The target is a GyrI-like domain-containing protein from Bacillales.

Target sequence: MNMKVDTLPNYRLSYVRQIGPYGPGNIQAMETLKKWAEQNHLLGESAIILGIPQDNPETTLPENCRYDACIVISNEYQIDHSIRETKRI

Starting binder: MIKLNKKENYIIRAKMKKKNLEKKIKELLKIVKALAKYLGVDDYAPMIHNTDDKEIEKLAKKYGIPYIPLADISDDDIVYIDVILFKN

Co-folded model of the target and the binder:
């Protein structure tokens, strides 16, 4: 088993959130994010996409688990009204 | 001795072969729990990224690990597990 520990930069993220058991349903959130990103010309070769489970499934009821499908955006990007919220990681 | 800055966010990226995968997952989860405790991180979740594979899906379900199949993985014998540790 090869394991690496790296730091993560403070990203500005645009995201789609799914709430519910982690698993196949999270794929839909990622597909929704990717379609939005494509429509907004954010899908280049340098695009950074992250799937982030926000809640620990050992201590969180499955129906309350939050999965965020995220794309990194520049600080200058103007968020429109069609997708929810930026956040910092 | 490893000196990690507790003010930073970290990603643990594990790469392993499928042989003895369940034992390796258990070992990884112990290491992650210990590191999270050292960093003062209370909330984290591992995530498995691999091609669509029913054996891996069964293990992910058994240990409560999110499983997101990715088409970009070129080696069917390799499993990637990522864990993001967020500073509060």
């Amino acid at each position: 088993m090869n394991m690496k520990v790296d730091t993560l930069p403070n990203y500005r993220l645009s995201y789609v959130r799914q709430i519910g058991p982690y698993g196949p349903g999270n794929i839909q959130a990622m597909e929704t994010l990717k379609k939005w990103a494509e429509q907004n010309h954010l899908l280049g070769e340098s695009a950074i996409i992250l799937g982030i489970p926000q809640d620990n499934p050992e201590t969180t009821l499955p129906e309350n688990c939050r999965y965020d499908a995220c794309i990194v955006i520049s600080n200058e990007y103007q968020i429109d009204h069609s997708i929810r919220e930026t956040k910092r990681i | 001795m490893i000196k990690l800055n507790k003010k930073e966010n970290y990603i643990i990226r594990a790469k392993m072969k499928k042989k003895n995968l369940e034992k390796k997952i258990k070992e990884l989860l112990k290491i992650v729990k210990a590191l999270a405790k050292y960093l003062g991180v209370d909330d984290y979740a591992p995530m498995i990224h691999n091609t669509d594979d029913k054996e891996i899906e069964k293990l992910a379900k058994k240990y409560g690990i999110p499983y997101i199949p990715l088409a970009d993985i070129s080696d069917d014998d390799i499993v990637y597990i990522d864990v993001i540790l967020f500073k509060n």

Every structure here, and every gain, loss or tie, comes from computation rather than measurement.

## Design 1

What does p.Ile11Leu/p.Ala45Gly do to the starting binder, our first baseline? Predicted binding is about the same, though the pose differs. Strand residue Ile11 made a backbone hydrogen bond with target Asp6 and touched Leu8, whereas leucine only grazes target Gly51 and Pro53. Loop position 45 loses its contact with target Pro53. The baseline stays.

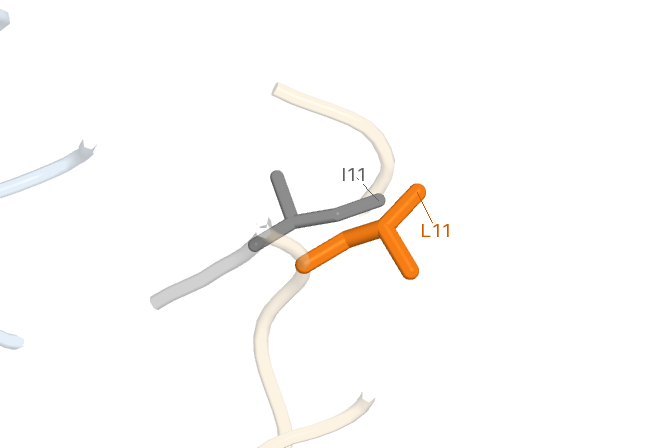
The p.Ile11Leu site, old binder laid onto the new pose, with the old side chain gray and the new orange; target residues, blue in close-ups, are too distant to draw. Throughout, dashed lines are the polar contacts of just the one model drawn; only those that persist from model to model count as bonds in the text.

## Design 2

How does p.Ala14Leu/p.Phe86Lys fare? It is predicted to bind worse, with no reliable placement on the target. Ala14, in the binder's first strand, only brushed target Asn2 and Met3, as loop residue Phe86 did Gln54. Added bulk or added charge could be responsible.

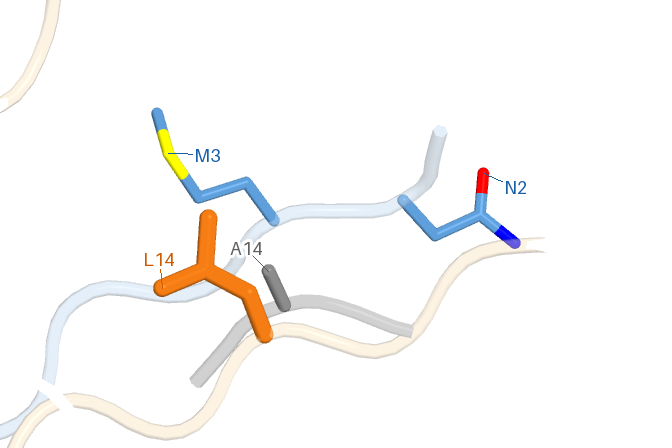
The p.Ala14Leu variant laid onto the earlier pose, beside target Asn2 and Met3.

## Design 3

What follows from p.Ala14Lys/p.Ile31Pro? Predicted binding is worse, and the pose is uncertain. Ile31 rested against target Met3 from the binder's first helix, which proline could distort. A long lysine at binder position 14 may also fit poorly.

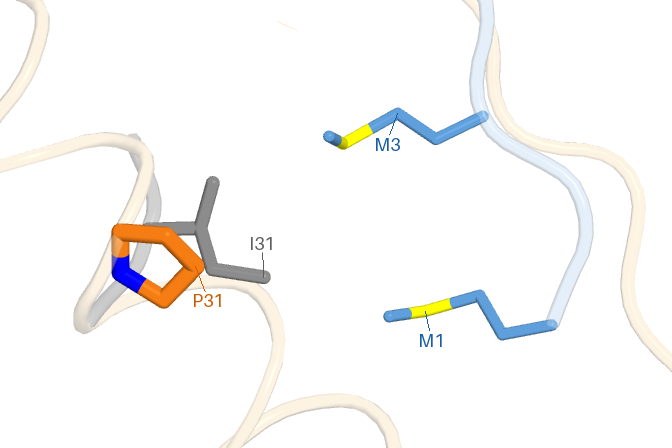
The p.Ile31Pro variant laid onto the earlier pose, near target Met1 and Met3.

## Design 4

What about p.Lys15Pro/p.Asp43Thr? This design is expected to bind worse and finds no dependable pose. Lys15 formed a backbone hydrogen bond with target Asn2, and proline, lacking an amide hydrogen, may disrupt that strand pairing. The effect of replacing loop residue Asp43, which skimmed target Asn56, cannot be separated.

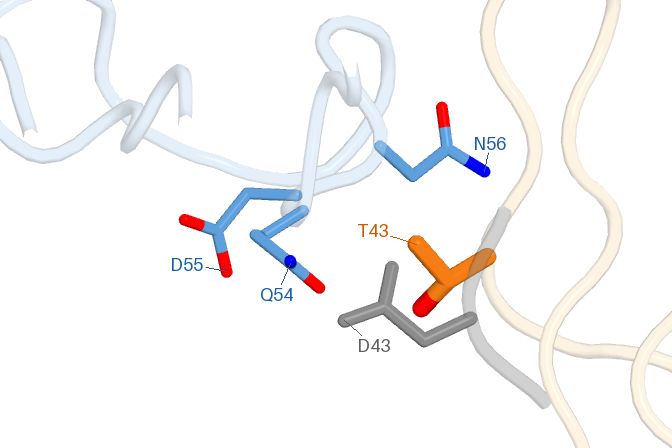
The p.Asp43Thr site with target Gln54, Asp55 and Asn56.

## Design 5

What does p.Asp43Asn do alone? It is predicted to bind much better and becomes the baseline. Where aspartate hardly reached target Asn56, asparagine hydrogen-bonds to Asp55 and the backbone of Gln54 and Asn56. The amide adds a hydrogen-bond donor and probably relieves repulsion from Asp55. The pose shifts, and binder Ile2 meets target Val5.

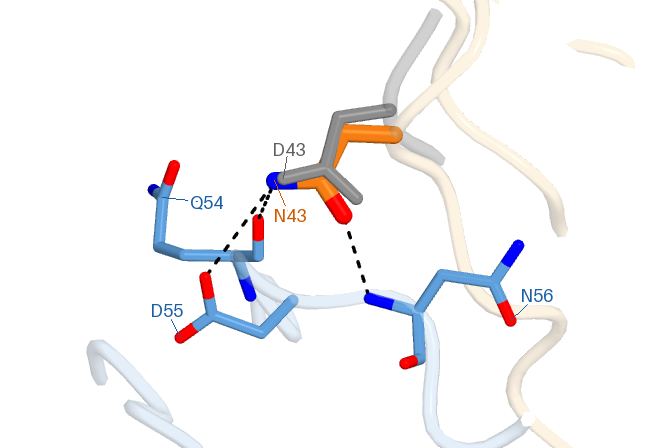
The p.Asp43Asn site with target Gln54, Asp55 and Asn56.

## Design 6

How does p.Tyr10Arg compare? Modelled binding is far worse, without a trustworthy pose. From the binder's first strand, Tyr10 lay against target Val5 and Thr7. A flexible, charged arginine probably covers them less well than an aromatic ring.

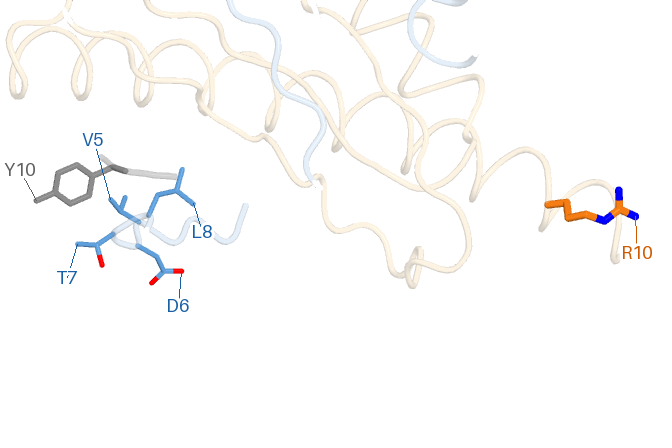
The p.Tyr10Arg variant laid onto the earlier pose, beside target Val5 to Leu8.

## Design 7

What is the effect of p.Leu70Asn? The design is predicted to bind worse. Neither side chain at this loop position touches the target consistently, so any effect is probably indirect. Binder Asn9 gains a hydrogen bond to the backbone of target Ile89, while binder Ile2 and Glu8 lose target Val5 and Thr7, respectively.

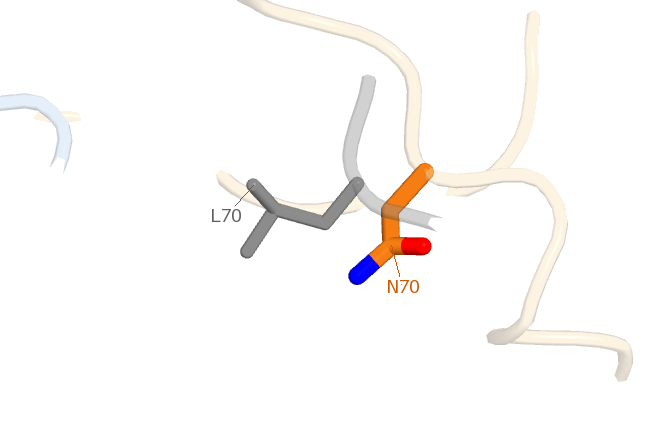
The p.Leu70Asn site, with no target residue close enough to draw.

## Design 8

And p.Met16Tyr? Predicted binding is much worse. Strand residue Met16 nestled against target Met1, but tyrosine meets Asn2 instead. Binder Leu28 also loses target Met1, and binder Ile2 and Glu8 lose their contacts. The rigid ring may disturb a hydrophobic cluster that flexible methionine suits.

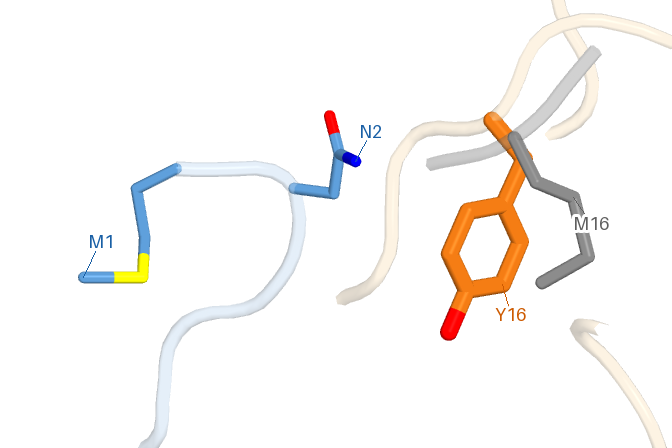
The p.Met16Tyr site with target Met1 and Asn2.

## Design 9

What does p.Lys24Asp change? Expected binding is essentially unchanged, so the baseline stays. In the binder's first helix, aspartate sits against target Met1, which lysine only grazed. Binder Ile68 gains target Gly23 while binder Pro66 loses target Pro53, perhaps an even trade.

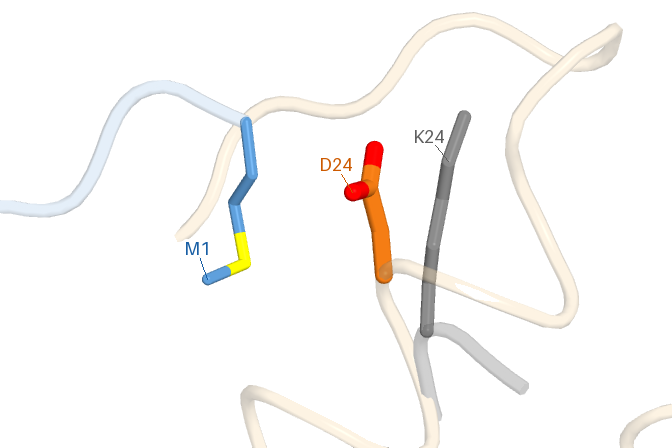
The p.Lys24Asp site with target Met1.

## Design 10

How does p.Asp42His/p.Tyr44Asp perform? It is predicted to bind far worse, in a different pose. Both original loop residues lightly touched target Asn56, and Tyr44 also Pro57; neither replacement holds a contact. A new negative charge near target Asp55 may be unfavorable, but histidine could contribute too.

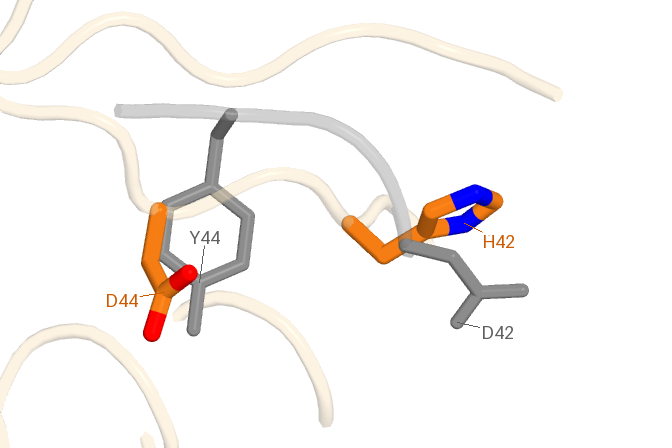
The p.Asp42His/p.Tyr44Asp sites, old binder laid onto the new pose, with no target residue close enough to draw.

## Design 11

What comes of p.Arg13Thr/p.Phe86Ile? The pair is predicted to bind better and becomes the baseline. Threonine keeps the backbone hydrogen bond with target Lys4, suits a strand, and removes a positive charge near that lysine. Isoleucine retains phenylalanine's contact with target Ile89 but not Ile52, and binder Glu8 loses target Thr7. Neither substitution can be credited alone.

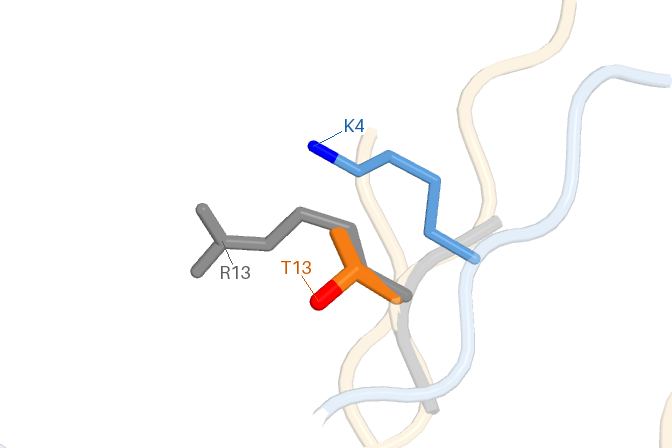
The p.Arg13Thr site with target Lys4.

## Design 12

Where does p.Tyr44Phe/p.Ile65Glu lead? Computed binding is much worse, and the pose shifts. Phe44 grazes target Pro53 instead of Asp55 to Pro57. Loop residue 65 trades a faint touch on target Tyr22 for a hydrogen bond with Asn26, and binder Asp42 and Asn43 gain bonds too. However, binder Pro66 loses target Tyr22 and Pro53, and binder Ile68 loses Asn26. The lost packing may outweigh the new bonds.

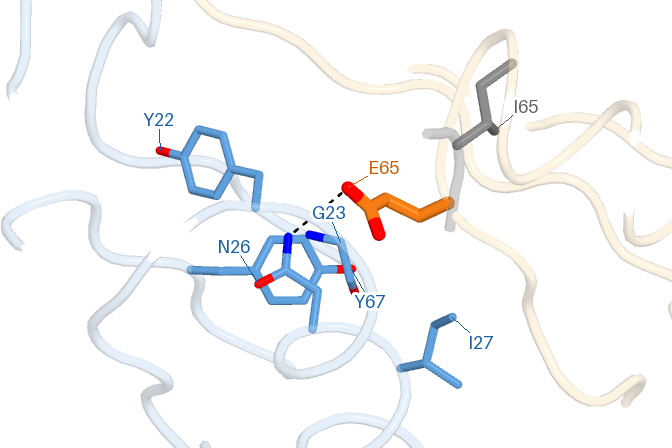
The p.Ile65Glu site, old binder laid onto the new pose, with target Tyr22, Asn26, Ile27 and Tyr67.

## Design 13

What happens with p.Glu27Asp/p.Ala45Leu? It is predicted to bind far worse. Binder helix position 27 has no stable contact before or after. Leucine keeps alanine's contacts with target Pro53 and Pro57 and adds Tyr22, Asp55 and Asn56. More contact may mean crowding here, though the helix substitution could also matter.

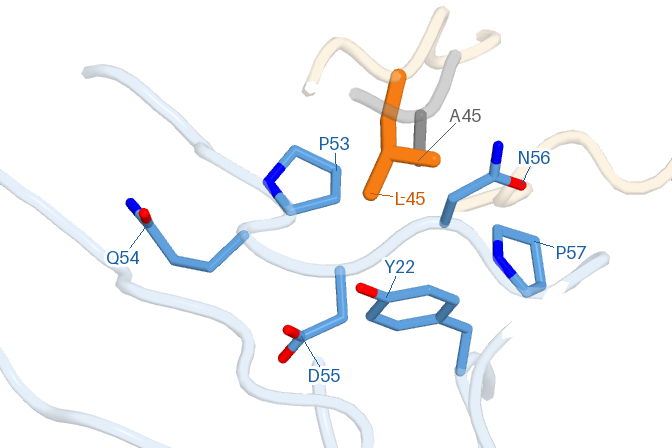
The p.Ala45Leu site with target Tyr22 and Pro53 to Pro57.

## Design 14

How does p.Pro46Glu turn out? Modelled binding is much worse. Proline only brushed target Pro53, and glutamate makes no lasting contact. Binder Met47, Pro66 and Ile68 lose target Gly51, Pro53 and Ile27, respectively, suggesting that proline's rigidity helps shape this binder loop.

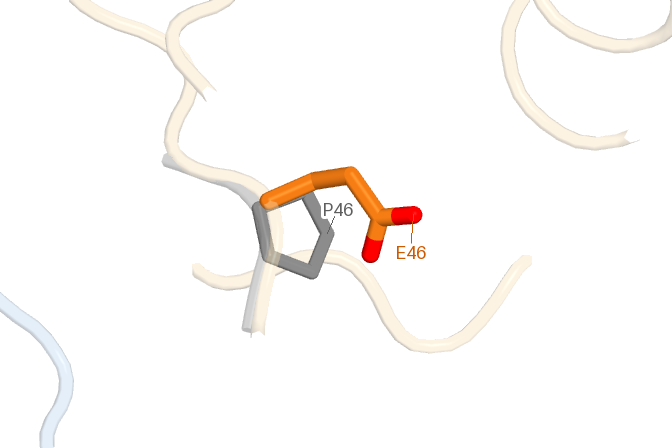
The p.Pro46Glu site, with no target residue close enough to draw.

## Design 15

What does p.Leu70Ser/p.Ile86Lys bring? Predicted binding stays level, and the baseline stands. Binder position 70 still has no regular contact. Lys86 remains against target Ile89 and adds a hydrogen bond to Gln54, which brings no net gain in this pairing.

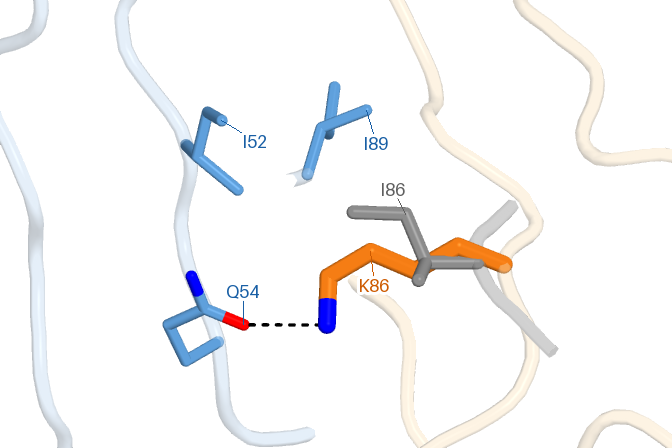
The p.Ile86Lys site with target Ile52, Gln54 and Ile89.

## Design 16

What about p.Ile12Gln? It is expected to bind far worse, and no convincing pose emerges. Strand residue Ile12 lay against target Met3 and Val5. Polar glutamine is probably a poor partner for these hydrophobic side chains.

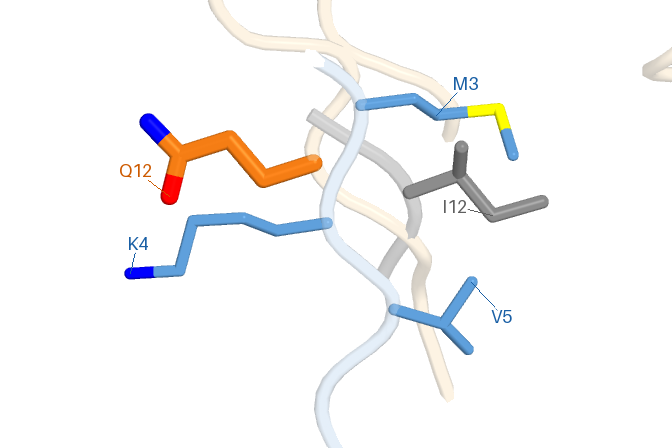
The p.Ile12Gln variant laid onto the earlier pose, beside target Met3, Lys4 and Val5.

## Design 17

How does p.Tyr44Thr/p.Ile65Tyr compare? Predicted binding is about equal, so neither substitution is kept. Both positions replace faint contacts with firmer ones: Thr44 with target Pro53 and Gln54, Tyr65 with target Pro57. Binder Lys33 gains a salt bridge with target Glu58, but binder Ile68 and Ile84 lose target Asn26 and Ile52, respectively, possibly cancelling the gains.

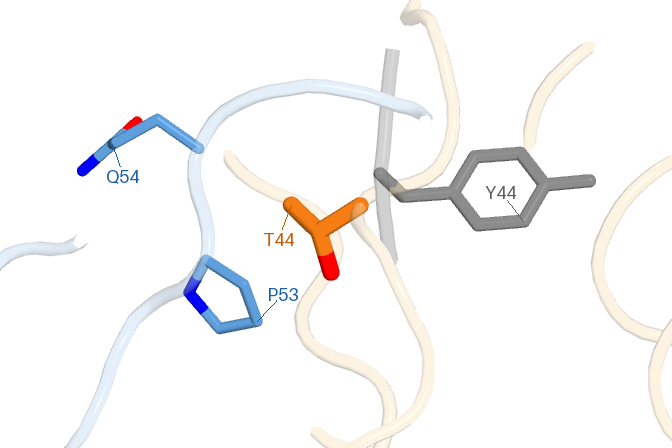
The p.Tyr44Thr site with target Pro53 and Gln54.

## Design 18

What does p.Glu8Asp/p.Lys24Asp do? It is predicted to bind better and becomes the baseline. Loop residue 8 gives up its slight contact with target Thr7, while Asp24 again settles against target Met1. Binder Asp42 gains a backbone hydrogen bond to target Asn56, and binder Met47 moves from target Gly51 to Tyr22 and Pro53, though binder Pro66 and Ile68 lose contacts. Alone, p.Lys24Asp was neutral on an earlier baseline, so the source of the gain is unresolved.

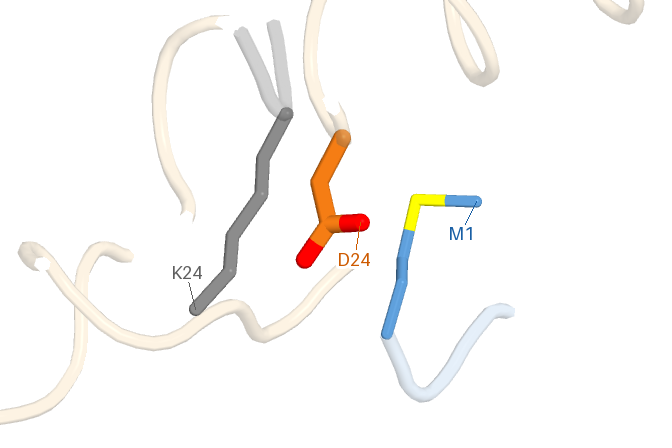
The p.Lys24Asp site with target Met1.

## What the target wants

The best design carries p.Glu8Asp/p.Arg13Thr/p.Lys24Asp/p.Asp43Asn/p.Phe86Ile and is predicted to bind far better than the start.

Final binder: MIKLNKKDNYIITAKMKKKNLEKDIKELLKIVKALAKYLGVDNYAPMIHNTDDKEIEKLAKKYGIPYIPLADISDDDIVYIDVILIKN

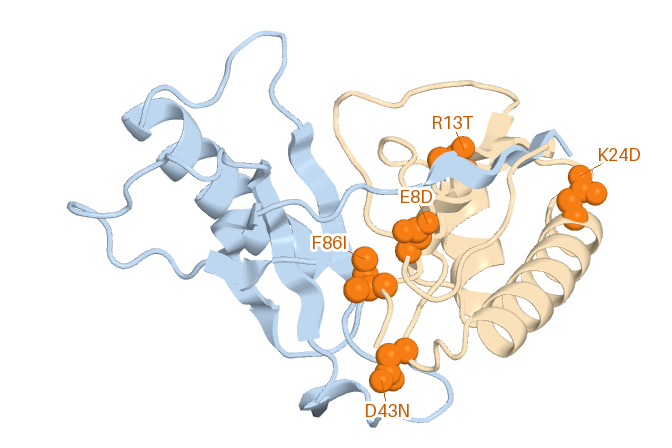
The final complex, target pale blue and binder pale orange, with side chains that differ from the start as orange spheres.

The predictions favor an unbroken binder strand whose residues 9, 11, 13 and 15 pair through the backbone with target Leu8, Asp6, Lys4 and Asn2. Around it, they favor aromatic Tyr10 and hydrophobic Ile12, Met16, Leu28 and Ile31 covering target Met1, Met3, Val5 and Thr7.

At the second patch, the clearest predicted gain is neutral Asn43 beside target Asp55. The favored binder loops keep small Ala45 and rigid Pro46, with Met47, Pro66, Ile68 and Pro69 supplying nonpolar surface for target Tyr22, Ile27, Pro53 and Tyr67.

The predictions argue against arginine at binder position 10, glutamine at 12, tyrosine at 16, glutamate at 46 and asparagine at 70. Paired substitutions suggest, less firmly, avoiding bulk at 14 and 45 and proline at 15 and 31. Extra contacts alone do not ensure better predicted binding.